# Mutations in a minibinder against a DUF397 domain-containing protein

The target was the DUF397 domain-containing protein of *Thermoproteus tenax*.

Target sequence: MIAVLGANARGLPGIREIKSLDELASWELLVVVGDRDLAERVGAAFFTREEWNRFLEVYAAELTKESSRRIDQPPAP

Starting binder sequence: HSLNMVLIWYSVFRDERLARKYRPKAIRQFRRMLRRHRNNIRLLRFIRLIIRPLIRLVADKPETREFFEELLRLIEELIEEIEAEQQ

Backbone model:
Amino acid sequence: MIAVLGANARGLPGIREIKSLDELASWELLVVVGDRDLAERVGAAFFTREEWNRFLEVYAAELTKESSRRIDQPPAP
Amino acid sequence: HSLNMVLIWYSVFRDERLARKYRPKAIRQFRRMLRRHRNNIRLLRFIRLIIRPLIRLVADKPETREFFEELLRLIEELIEEIEAEQQ
Repeated sequence: MIAVLGANARGLPGIREIKSLDELASWELLVVVGDRDLAERVGAAFFTREEWNRFLEVYAAELTKESSRRIDQPPAP
Repeated sequence: HSLNMVLIWYSVFRDERLARKYRPKAIRQFRRMLRRHRNNIRLLRFIRLIIRPLIRLVADKPETREFFEELLRLIEELIEEIEAEQQ
């Protein structure tokens, strides 16, 4: 699961918004949005707000594709 | 730490010179991470899910895109192997 600090997770599965580092679970992948110095200090991935919004958009599309693939697709020959 | 390497590499390897320079070392590190976590198929599937958006986000950077495409090949190969074993 991704924990994101400094931006909204938009309720997407696999991504959780946190308000402080105290909320971070040991199994979560940390993303820090908008604060490069903090990201570097704690060893997290840094995203700008624009990059984070683009990532969420593409991530949501990939989730939809996974669901659609299971519904009605036979195996490829 | 090691699980977050893929997202950190996205942040750093927007510079294609760094992607090209450190690709062999990064690939070795990724292979070690895959071996370490081969018993955690849910984690591997989640990392695969993250890599696919990253490839689209760096589509205009060929060296960086090729790097993440290789990561995708490696993790998909491992997931397929594990799923075949589980039947």

None of these binders was made or assayed; all structures and binding effects are predictions.

## 1. F46->Y and I50->G

In helix 3 of the starting binder, the initial baseline, F46 lay against target M1, I2 and G14, and I50 against target I2. The predicted effect was strongly negative. The mutant could not be placed reliably; glycine may have removed hydrophobic packing and loosened the helix.

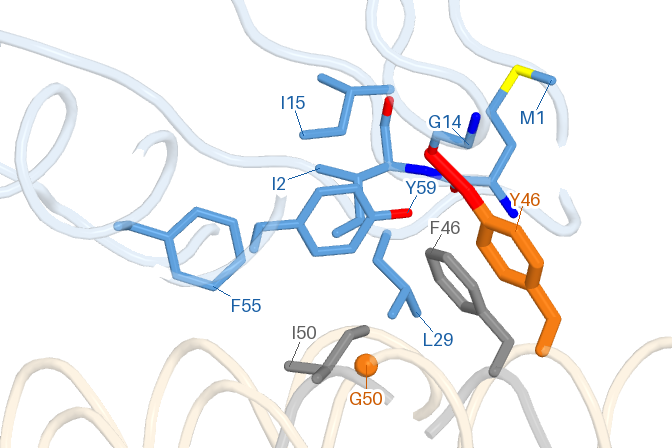
F46->Y and I50->G (old side chains gray, new orange) near target M1, I2 and G14 (blue). Dashes in these pictures mark polar contacts in a single prediction; the text follows the consensus of the predictions, so the two can differ.

## 2. L3->N and F46->I

Binder L3, in helix 1, contacted target L29, while binder F46 covered target M1, I2 and G14. The modelled interface deteriorated. N3 only grazed target L29, I46 only grazed target M1, and binder L7 lost target I2, suggesting that this nonpolar patch was less well covered.

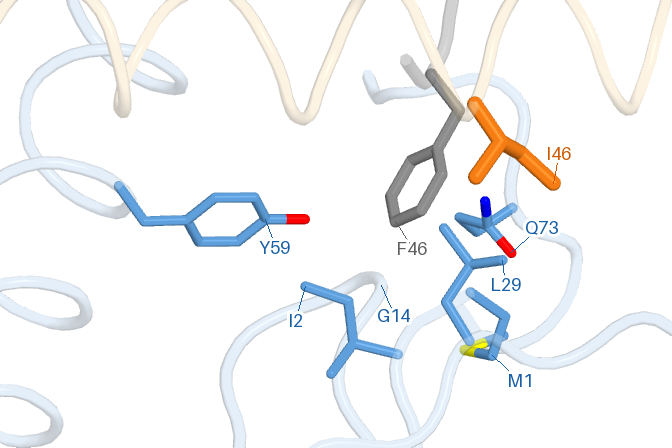
F46->I near target M1, I2 and G14.

## 3. L7->F and L54->F

Binder L7 (helix 1) touched target I2 and L29, and binder L54 (helix 3) touched target F55. The pair was predicted to impair binding. No dependable binding mode emerged; two added rings together may have crowded the interface.

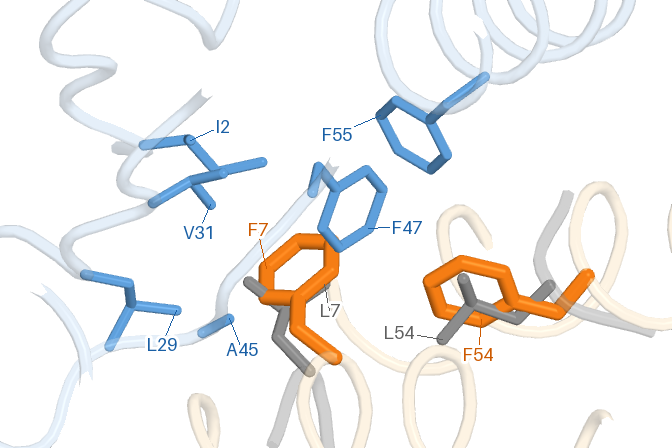
L7->F and L54->F near target I2, L29, F47 and F55.

## 4. I8->Q

Binder I8, in helix 1, rested on target A45. The mutation was predicted to be neutral and was not kept. Q8 hydrogen-bonded to the backbone of target G43, perhaps offsetting the lost packing.

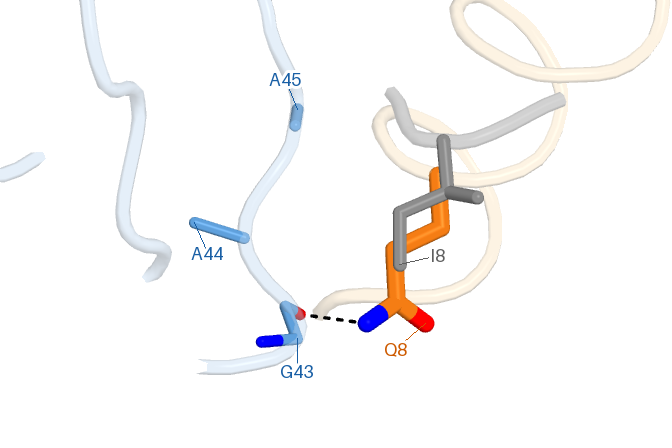
I8->Q beside target G43, A44 and A45.

## 5. F46->L and L54->R

Binder F46 met target M1, I2 and G14, and binder L54 met target F55. This mutant was predicted to be highly deleterious. Its placement was uncertain, but burying a charged arginine beside target F55 would plausibly be costly.

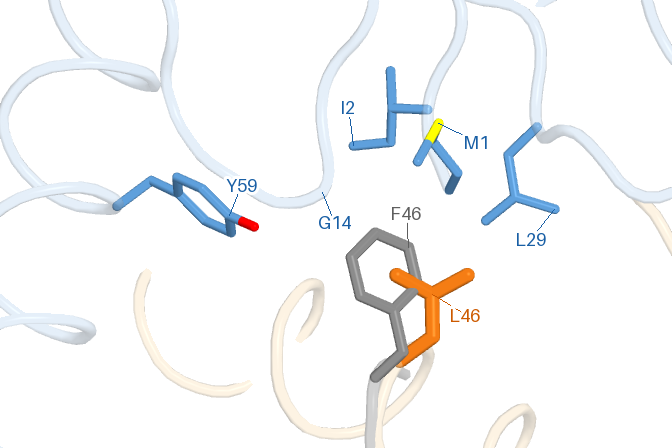
F46->L, overlaid on the baseline pose, near target M1, I2 and G14.

## 6. F46->Y and L57->F

Binder F46 sat on target M1, I2 and G14; farther along helix 3, L57 contacted target R54 and F55. The mutations were predicted to be harmful. Without a reliable model of the complex, neither the added hydroxyl nor the added ring could be singled out.

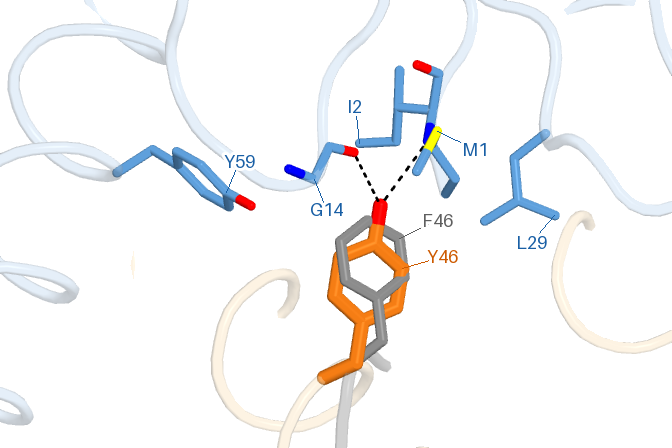
F46->Y near target M1, I2 and G14.

## 7. H1->N and I8->L

H1, at the binder's N-terminus, had no stable target contact, and I8 touched target A45. The modelled interface improved, and this mutant became the baseline. N1 remained unengaged, while L8 leaned on target A44 instead. Leucine's greater helix propensity may have contributed, though the contacts offered no clear explanation.

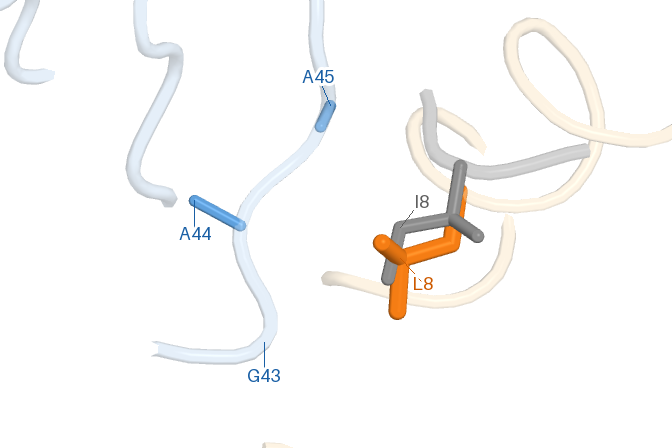
I8->L beside target G43, A44 and A45.

## 8. L8->I and P53->N

Binder L8 contacted target A44, and binder P53, in helix 3, nestled among target F55, V58 and Y59. The predicted effect was negative. I8 reached target A44 and A45, but N53 retained only target V58. A polar amide probably suited this hydrophobic face of the target helix poorly.

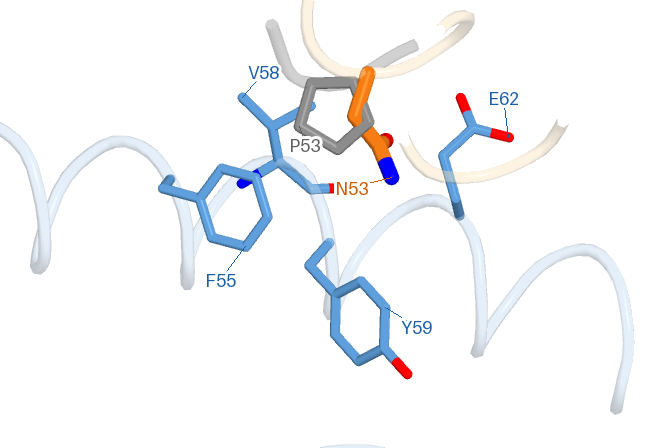
P53->N facing target F55, V58 and Y59.

## 9. L8->N and P53->V

The baseline still had L8 on target A44 and P53 on target F55, V58 and Y59. These mutations were predicted to improve binding, and both were carried forward. N8 hydrogen-bonded to the backbone of target A45. V53 kept proline's contacts and added target E62, which also formed a salt bridge with binder R56. Valine may have preserved nonpolar packing while relieving proline's strain on the helix, although neither mutation was tested alone.

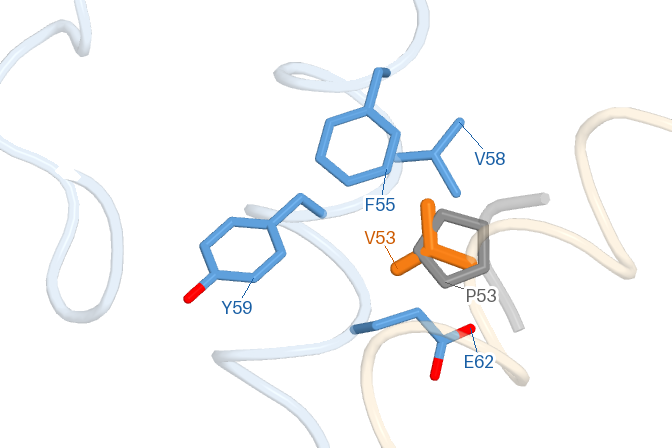
P53->V facing target F55, V58, Y59 and E62.

## 10. S11->T and V53->I

Binder S11, in helix 1, hydrogen-bonded to the backbone of target F46; binder V53 touched target F55, V58, Y59 and E62. The combination was predicted to be deleterious. I53 kept the same partners, whereas T11 traded the hydrogen bond for packing against target A45 and F47. That lost bond, or extra bulk at either site, could explain the result.

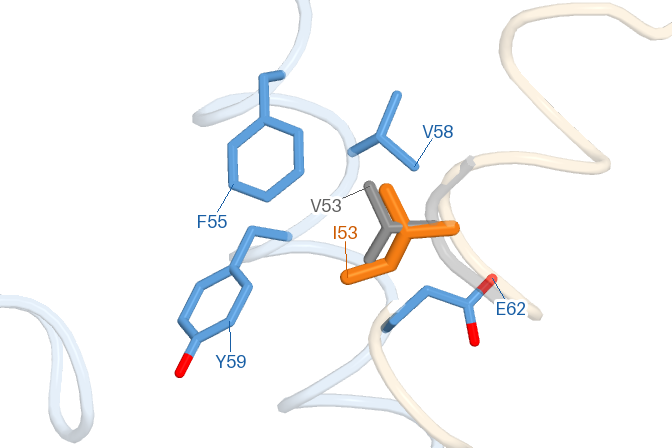
V53->I facing target F55, V58, Y59 and E62.

## 11. N8->L and L54->F

Binder N8 bonded to the backbone of target A45, and binder L54 contacted target F55. The pair was predicted to be harmless, and the baseline was unchanged. L8 returned to target A44, while F54 reached target F47 as well as F55. Added aromatic packing may have balanced the lost hydrogen bond.

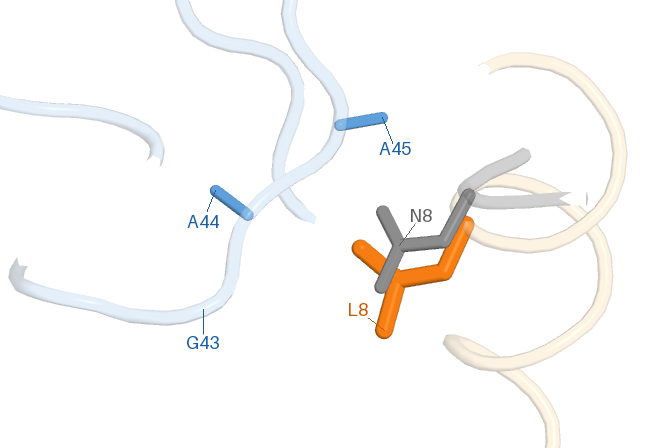
N8->L beside target G43, A44 and A45.

## 12. N4->E and R14->K

In binder helix 1, N4 touched target L29 and hydrogen-bonded to the backbone of target L30, while R14 formed a salt bridge with target E51. The modelled interface deteriorated. K14 preserved the salt bridge and E4 still touched L29, but binder positions 4 and 8 both lost their bonds to the target backbone. A likely cause is that glutamate's carboxylate, unlike asparagine's amide, cannot donate a hydrogen bond.

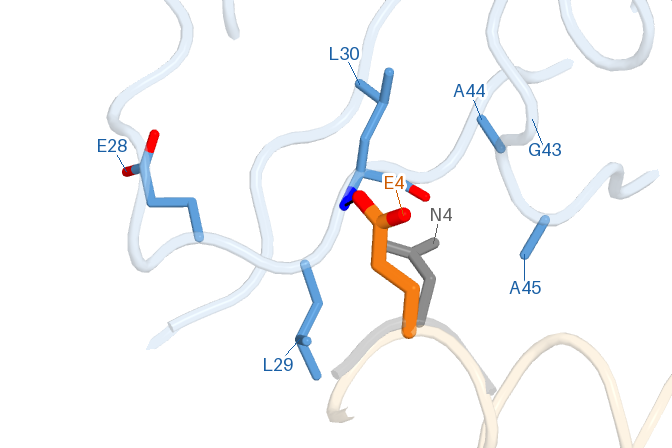
N4->E near target L29, L30 and A45.

## 13. M33->F and H37->A

Binder M33 and H37, in helix 2, made no consistent contact with the target. The mutations were predicted to be neutral and were not retained. Neither replacement engaged the target, presumably because both lay outside the interface.

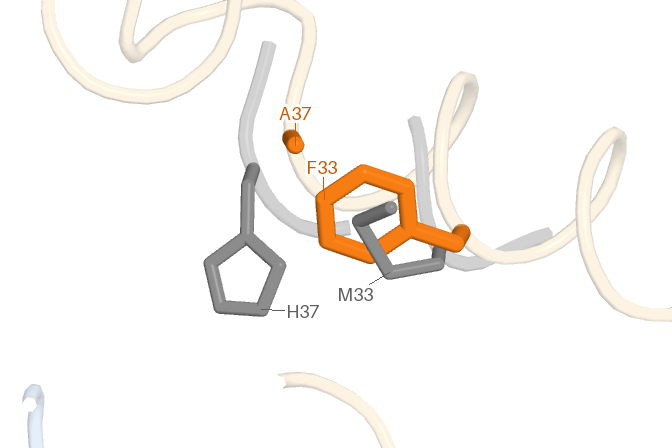
M33->F and H37->A, with no target residue close enough to draw.

## 14. F46->L and L54->I

Binder F46 now contacted target M1, I2, G14 and Y59, and binder L54 contacted target F55. The predicted effect was neutral, so the baseline stood. L46 kept only target M1 and I2, and I54 had no persistent partner. The contacts did not explain why these losses were tolerated, though both sites remained hydrophobic.

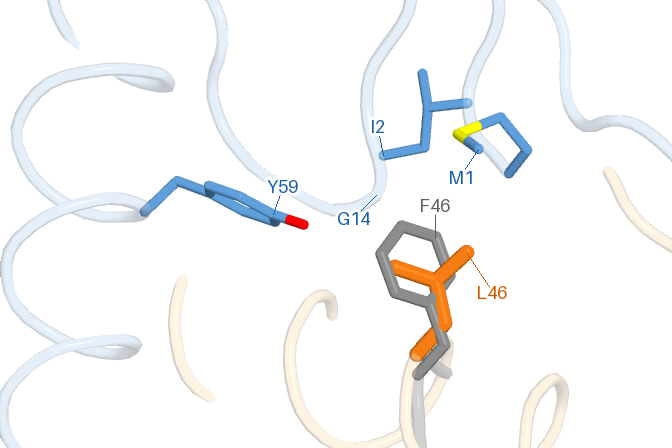
F46->L near target M1, I2, G14 and Y59.

## 15. V53->M and R56->N

Binder V53 lay among target F55, V58, Y59 and E62. One turn away, R56 touched target V58 and paired with target E62, close to the like-charged target K65. The mutations were predicted to impair binding severely. No trustworthy pose was obtained; methionine may have been too long for the site, and asparagine could not supply the salt bridge.

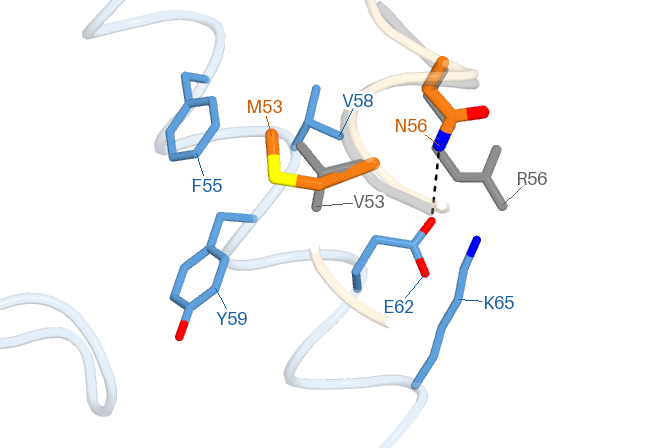
V53->M and R56->N facing target F55, V58, E62 and K65.

## 16. L3->A

Binder L3 rested against target W27 and L29. The mutation was predicted to be beneficial and entered the baseline. A3 scarcely reached L29, but binder N1 gained packing on that residue, as did binder N8 on target A45. The smaller side chain may have let its neighbors settle closer.

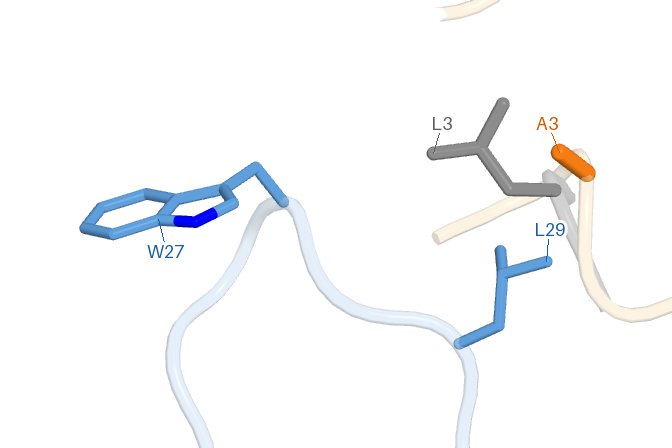
L3->A beside target W27 and L29.

## 17. N1->Q and R14->F

Binder N1 touched target W27 and L29 and hydrogen-bonded to the W27 backbone. Binder R14 paired with target E51 but lay near the positive target R36. The predicted effect was positive, and both mutations were kept. Q1 lost the hydrogen bond but spanned target W27, E28 and L29. F14 only brushed target E51, which now packed against and hydrogen-bonded to binder Y10, while binder L7 gained target F47. Broader packing and relief of charge repulsion may have outweighed the lost bonds.

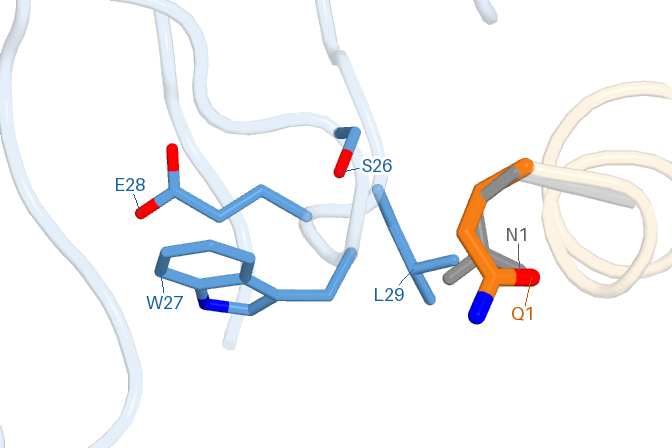
N1->Q beside target W27, E28 and L29.

## Final design and target preferences

Mutant 17 was the best design, with predicted binding greatly improved over the start. Its net mutations were H1->Q, L3->A, I8->N, R14->F and P53->V.

Final binder sequence: QSANMVLNWYSVFFDERLARKYRPKAIRQFRRMLRRHRNNIRLLRFIRLIIRVLIRLVADKPETREFFEELLRLIEELIEEIEAEQQ

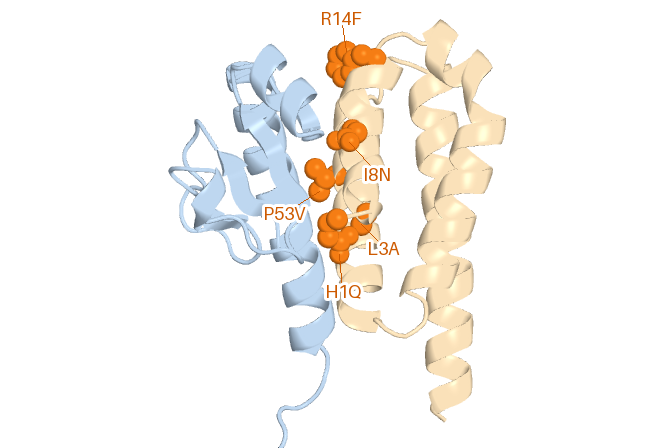
The final complex, with the target pale blue, the binder pale orange and side chains that differ from the start as orange spheres.

Along binder helix 1, the predictions favored short polar side chains that bonded to the target backbone: N4 to L30, N8 to G43 and A45, and S11 to F46. Position 8 was permissive, also accepting glutamine or leucine. Binder L7 and Y10 supplied packing around target F47. Alanine was preferred to leucine at position 3, and Q1 with F14 was favored as a pair, so the salt bridge to target E51 appeared dispensable.

Along binder helix 3, the favored designs presented hydrophobic residues at 46, 49, 50, 53, 54 and 57 to the target's N-terminus and the helix bearing F55, V58 and Y59. Compact valine occupied position 53, while binder R52 and R56 paired with target E66 and E62, respectively.

The predictions disfavored mutants with glycine at 50, arginine at 54, or methionine at 53 together with loss of R56 most strongly. They also went against those that lost the backbone bonds from 4 or 11, carried tyrosine or isoleucine at 46, asparagine or isoleucine at 53, or phenylalanine at 7 or 57. All these cautions came from double mutants, so the role of each individual mutation remains an inference.